The starting design is a nanobody that lies across the surface loops of a tyrosine-specific protein phosphatase domain protein from the TACK group, touching it with all three CDRs and part of the framework. All structures and outcomes here are computational predictions, untested by experiment.

Target sequence: MHQVSVKMKKPRNFSFIDEFVAGSALINSKEEVEWLSANGVRTVISLVEPSREVKEIMEELGIENMLFPVEDFEAPPLEVLASIIEIIRERERRGEKVLVHCFAGCGRTGTVLACYLISKGMRPDDALSYLNSKRPCSLESQAQYNALWYYYSYISMSRSGHSSQRDDKEYPH

Starting nanobody: EVQLVESGGGLVQAGESLRLSCAASGSIANAFYVGWYRQPPGKQREGVAAIYSDGETTYAESVKGRFAISKANAKNTVYLQMNSLRPEDTAVYYCKVSRNGLNYWGQGTQVTVSS

Backbone model:
């Protein structure tokens, strides 16, 4: 005897990296959007455009979808990346959960998530190590890795020039 | 290290079908994900279909309902069944395996769909 059940469906490669921010692969179905809504996600940052059907369901369920298209194996330009991170941090300060996704949920998504961690005080290699402890895949290219350092330098210059107290002979930066 | 070899590409007419194969030199049973990507003429490479370790799939919207990804772990082979082909499906198709934090790519197979 078969029971017919309507089931919400977790997006592929979905995980929260902290209380508010998550990554996943492309959202492909109504059931996945319903799962996101039921789990408190209010903003979806898309690095690859979802279908019209998926976007319409997000609108119906009160999920804000923001599109920042990024070519596979690349990173958003620094200005776009900084804007994305500010959006994420603003939603987090309101206690709202945010999803970042691309096609597979690895390289492009990982780049944004790592930069989010950098914005919260981590150095690039620590952010990447933490991210890899929470997700089964992340950065896929040198350009994506370089973007972490570009973003880190950007916020470091905005906040201050630095202490030069080091044990080494060289003076970094 | 995993080596990947795609096959099954060719020239077909719109509306026809092709089945691509990707033979792996090592086990794909424990790969986090296996996927097909394509590079249309003059464009960047884009994701087409992926199958994850739990058997769940993701498709690009442009191919959903027409393409089906599958894998045969005993043969270390990934397939892409492409039905109802259109001229805009013309591209070099690449197989990708993500395993243990590493990405492996095939050399690609050409698919050309004429009107």

Numbering is sequential along each chain, not by an antibody scheme. In CDR1, F32 rests on the target's N13, P136 and C137, and Y33 on its A104. In CDR2, Y52 meets target R12 and A104, E56 pairs with target K9 and R12, and T58 lies against target L26 and F103. CDR3 reaches target E140 through K96 and N103, while the framework's Y37 covers target F103 and its R45 and W105 cover target F73. All mutations are in the binder, and each design is built on and compared with the reference, the best design so far.

For Y52L, the prediction is, in brief, far worse. The CDR2 tyrosine packs against target R12 and hydrogen-bonds to the backbone of target A104, and with leucine no reliable pose emerges. A shorter aliphatic side chain offers neither the flat ring nor the hydroxyl, which may explain the loss.

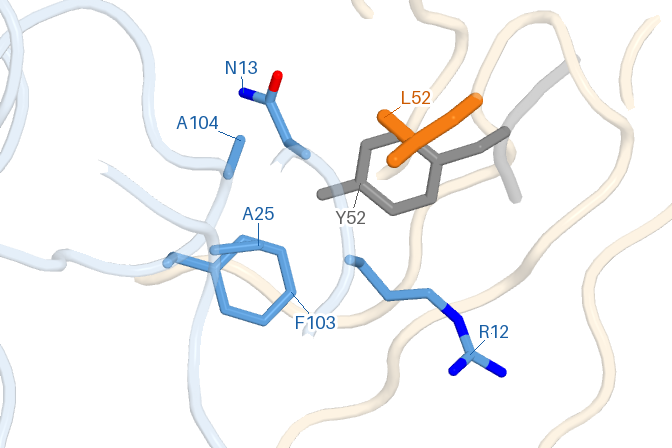
Y52L near target R12, N13 and A104, with the old side chain gray, the new one orange and the target's residues blue. Dashes in these pictures mark polar contacts in a single prediction; the discussion ignores those that don't recur across predictions.

G101L seems to enhance predicted affinity and becomes the reference. The CDR3 glycine makes no steady contact, whereas leucine packs on target N132 and C137, and binder T58 gains a hydrogen bond to target R12. The added nonpolar side chain probably covers surface that glycine leaves unused.

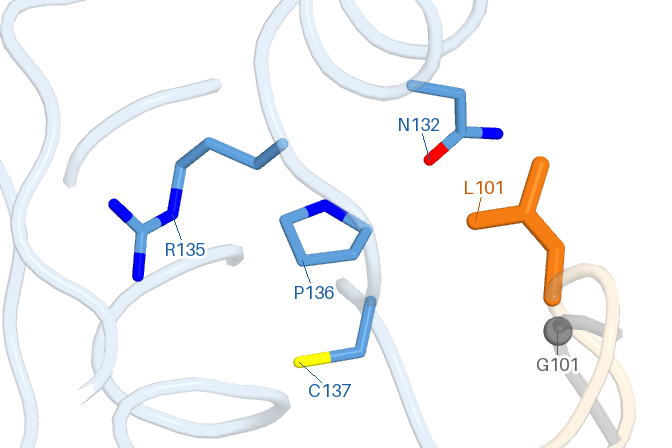
G101L with target N132, R135, P136 and C137.

The effect of Y33H+L101I on modelled target engagement is a large reduction. In the reference, Y33 sits on target A104 and L101 on target N132 and C137; the mutant has no convincing placement. Histidine is smaller and more polar than tyrosine, and isoleucine branches closer to the backbone than leucine, so either could spoil the fit.

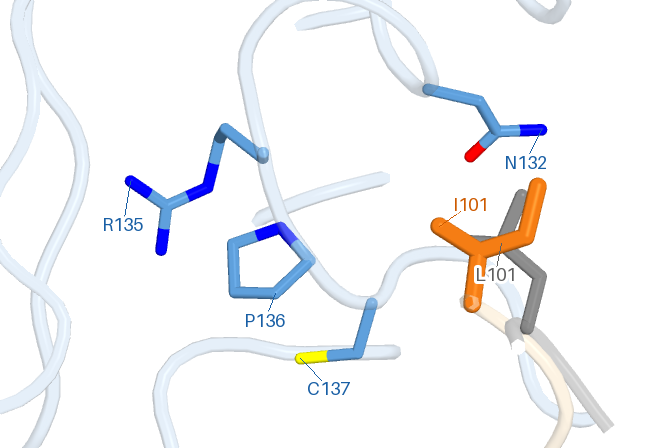
L101I beside target N132, P136 and C137.

The F32V+Y52E variant is expected to bind much more weakly than the reference. It removes the CDR1 ring from target N13, P136 and C137 and the CDR2 ring from target R12, and its position becomes uncertain. Glutamate might seem a natural partner for that arginine, but any attraction appears insufficient to offset these changes.

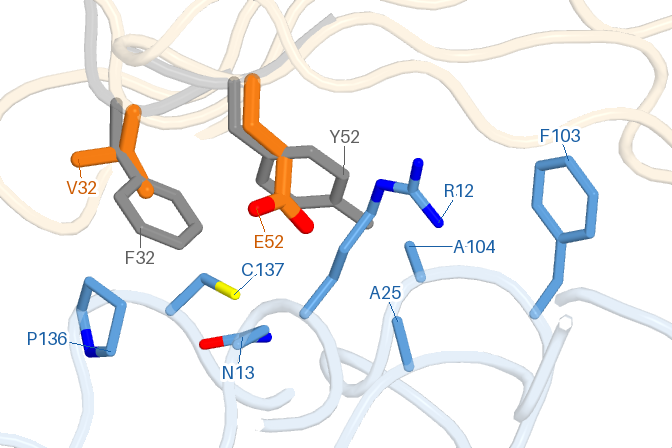
Y52E and F32V among target R12, N13, A104, P136 and C137.

The Y33K+T57S mutant should, by prediction, bind far less avidly. Y33 packs on target A104 in the reference and the T57 backbone bonds to target R12, but the mutant yields no dependable complex. Serine can make the same backbone bond, so the flexible, charged lysine is the likelier cause, though this pair does not isolate it.

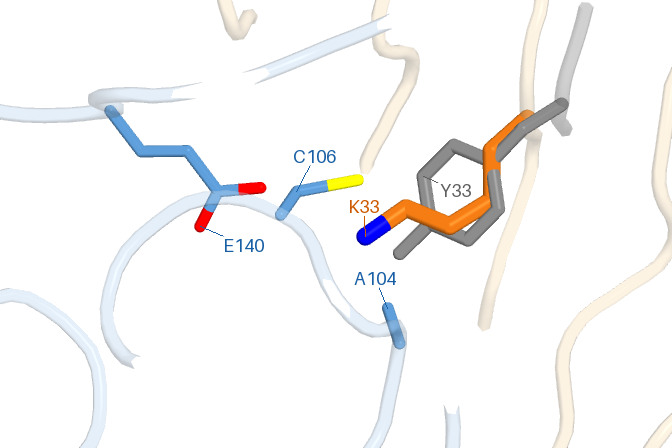
Y33K with target A104, C106 and E140.

T57D+L101D comes out far worse in the calculation. No settled pose remains to show the backbone bond from position 57 to target R12 or the packing of position 101 on target N132 and C137. Burying a carboxylate in place of leucine is plausibly costly, although the other aspartate may contribute.

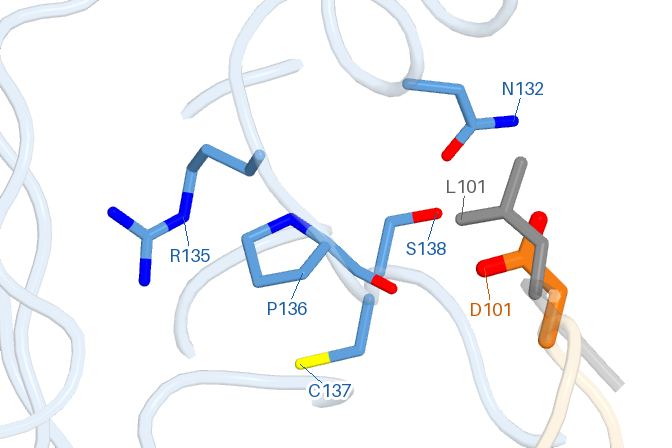
L101D near target N132, C137 and S138.

N103G appears to raise modelled affinity and is carried forward. The binder's CDR3 asparagine only grazes target L139 and E140, while glycine makes a main-chain hydrogen bond with the backbone of E140. Binder Y33 and S98 also gain hydrogen bonds to that glutamate, suggesting that removing a side chain lets the loop settle closer. The design gives up the E56 salt bridge to target K9, the T58 bond to target R12 and the L101 contact with target N132.

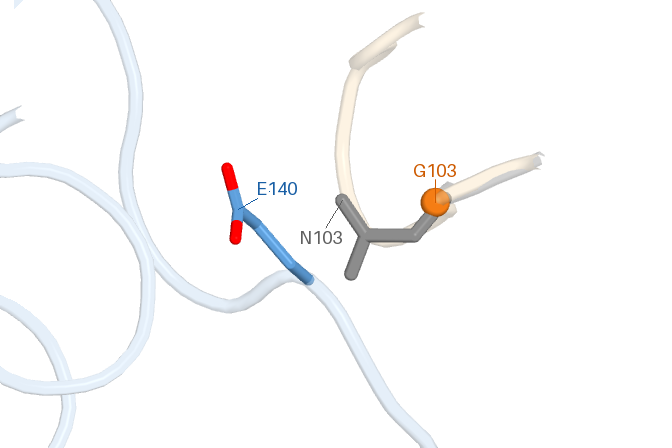
N103G at target E140, with the old binder laid onto the new pose.

With F32L+Y52H, predicted engagement falls sharply. Leucine keeps target C137 but loses P136. Histidine retains the hydrogen bond to target A104 and packs against that residue, but no longer lies on target R12, and binder Y33 loses its bond to target E140. Preserving the A104 bond is apparently not enough.

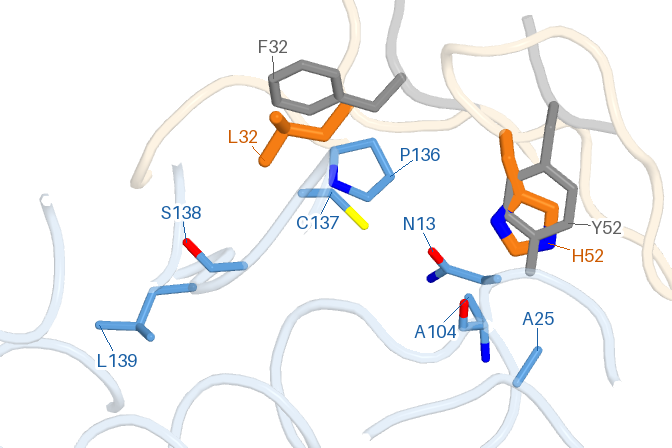
Y52H and F32L with target N13, A104, P136 and C137.

The D54Y variant is forecast to bind much more weakly. This CDR2 aspartate has no steady target contact, yet with tyrosine the nanobody cannot be placed with confidence. The contacts do not explain the result; an effect on loop shape or local charge is possible.

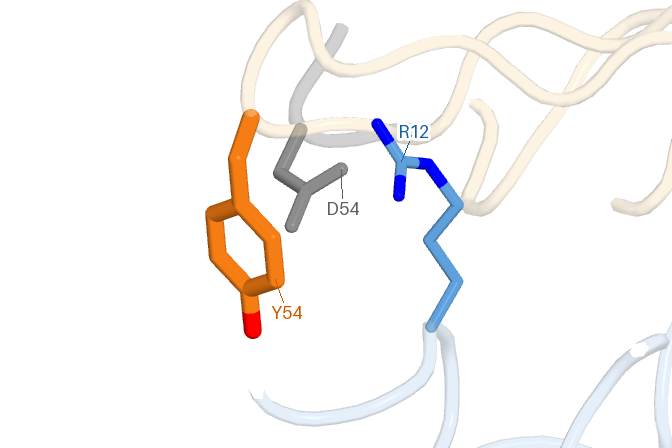
D54Y and target R12.

The F32I+Y52Q mutant is expected to hold the target far less tightly. Isoleucine touches target C137 without reaching P136, and glutamine keeps the bond to the target's A104 backbone without packing on R12. As with histidine, a polar substitute seems to reproduce only part of what tyrosine does, though the two mutations cannot be weighed separately.

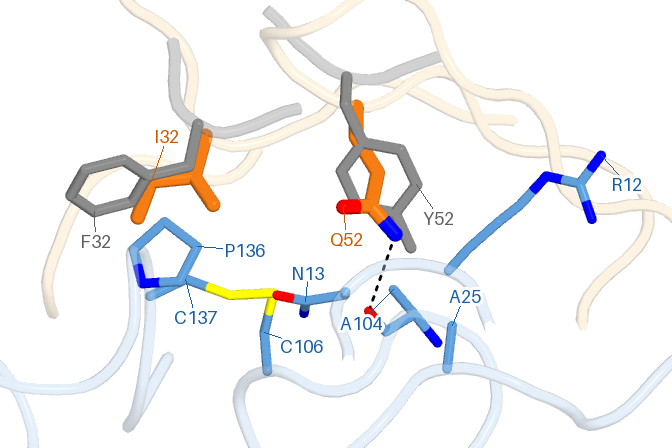
Y52Q and F32I near target R12, A104, P136 and C137.

For Y52N+D54W, the computed verdict is far worse. Asparagine loses the tyrosine's hold on target R12 and A104. Tryptophan, at a position previously out of contact, packs on target P136, but binder F32 leaves that proline. The new contact thus seems merely to replace an existing one.

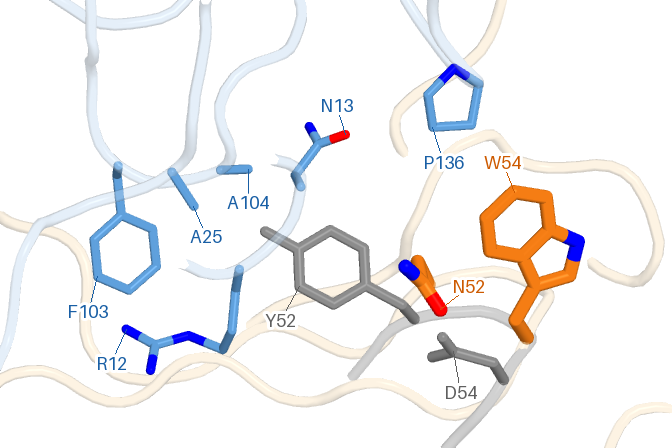
Y52N and D54W with target R12, A104 and P136.

Y52D looks to diminish predicted affinity greatly. Aspartate maintains no contact with target R12 or A104, despite its complementary charge to the arginine. Since it is the only mutation, the loss belongs to position 52, where a short acid probably cannot span the distance that tyrosine does.

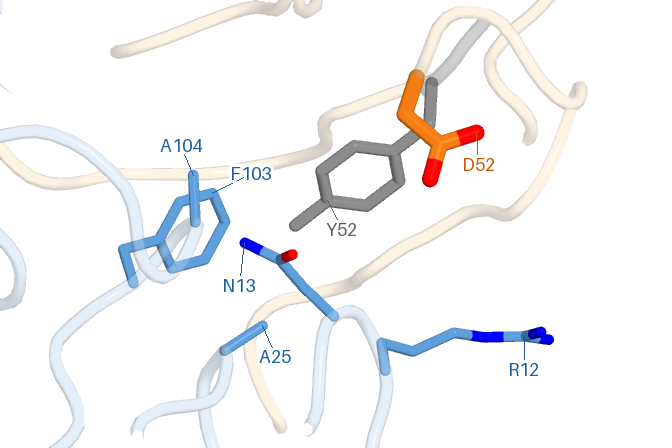
Y52D near target R12, N13 and A104.

Under Y33R, modelled engagement is much reduced. The reference tyrosine packs on target A104, C106 and E140 and hydrogen-bonds to the glutamate, whereas arginine gives no trustworthy pose. Together with the histidine and lysine designs, this suggests that the site needs tyrosine's shape and hydroxyl more than a potential positive charge.

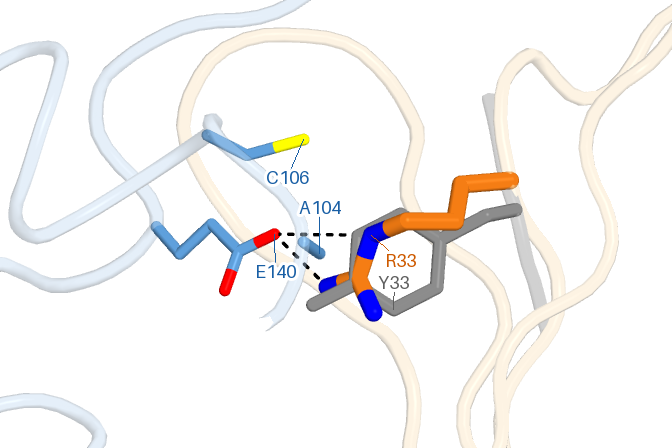
Y33R beside target A104, C106 and E140.

The Y52M+S98P variant is predicted to show far weaker binding. Methionine only brushes target A104, losing the hydrogen bond and the R12 packing, and proline cannot donate the bond that S98 makes to target E140. New hydrogen bonds from binder T58 to target R12 and between the backbones of binder L101 and target S141 do not appear to compensate.

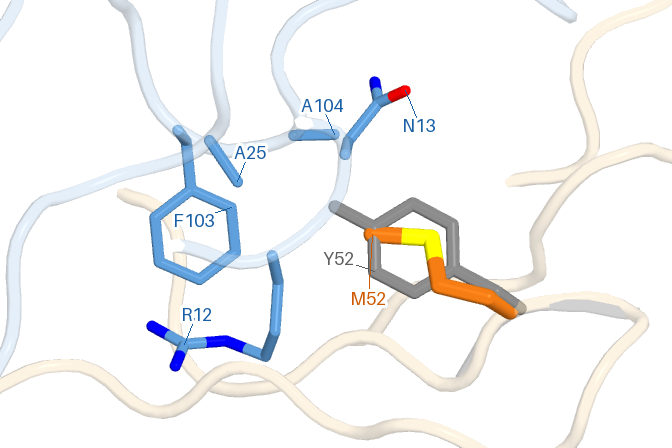
Y52M with target R12, N13 and A104.

The F32N+K96W mutant should bind more avidly, according to the prediction, and becomes the reference. Asparagine keeps target C137 and lets go of P136. In CDR3, tryptophan trades the lysine's salt bridge with target E140 for a hydrogen bond and packs on both E140 and F73. Binder Y37 also gains target F73, Y52 gains target N13, and N100 bonds to the backbone of target S138. The indole, which combines a broad nonpolar face with a donor, is a plausible source of the gain, but neither mutation is tested alone.

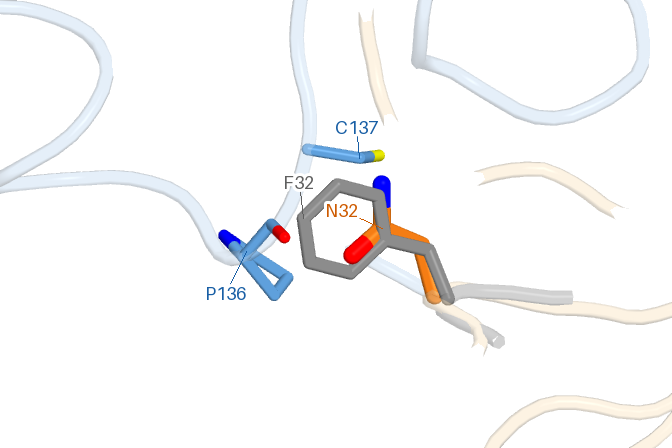
F32N near target P136 and C137.

T57S+T58V improves the computed picture and is kept. In CDR2, serine preserves the backbone bond to target R12, and valine packs on target F103 as threonine does. The unchanged contacts leave the gain unexplained, although replacing a hydroxyl with a methyl may suit the neighbouring phenyl ring. The tolerance of serine here supports suspecting lysine in Y33K+T57S.

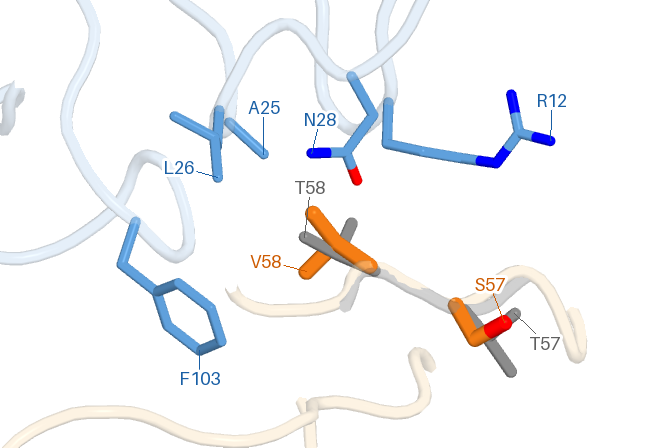
T58V and T57S with target R12, L26, N28 and F103.

The best design overall carries F32N+T57S+T58V+K96W+G101L+N103G. It is predicted to bind far better than the starting nanobody, with a confidently modelled interface.

Final nanobody: EVQLVESGGGLVQAGESLRLSCAASGSIANANYVGWYRQPPGKQREGVAAIYSDGESVYAESVKGRFAISKANAKNTVYLQMNSLRPEDTAVYYCWVSRNLLGYWGQGTQVTVSS

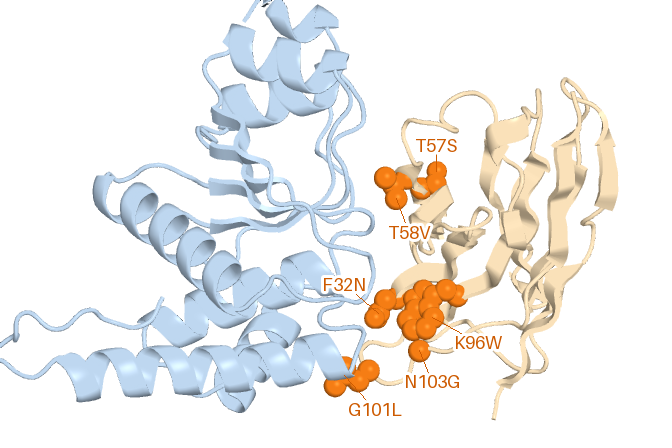
The whole final complex, with the target pale blue, the binder pale orange and the side chains that differ from the start as orange spheres.

The predictions favor tyrosine at binder positions 33 and 52, on either side of the interactions with target A104. In the final complex, Y33 also covers target C106 and bonds to E140, while Y52 packs on target N13 and bonds to the A104 backbone. Every design replacing either ring fares much worse, including those with charges that look complementary. Position 32 appears more forgiving, accepting asparagine in the company of W96.

Around target E140, the models prefer close packing and neutral hydrogen bonds from binder Y33, W96 and S98, with glycine at binder position 103 leaving room. Leucine suits position 101, where it ends up against target L139, E140, S141 and Y145. Target F73 is met by the aromatic binder residues Y37, W96 and W105, and target F103 by the small nonpolar V58, while binder E56 and the S57 backbone hold target R12. The predictions argue against losing either central tyrosine or placing tyrosine at position 54 and, less firmly because these come paired with other mutations, against aspartate at 57 or 101 and proline at 98.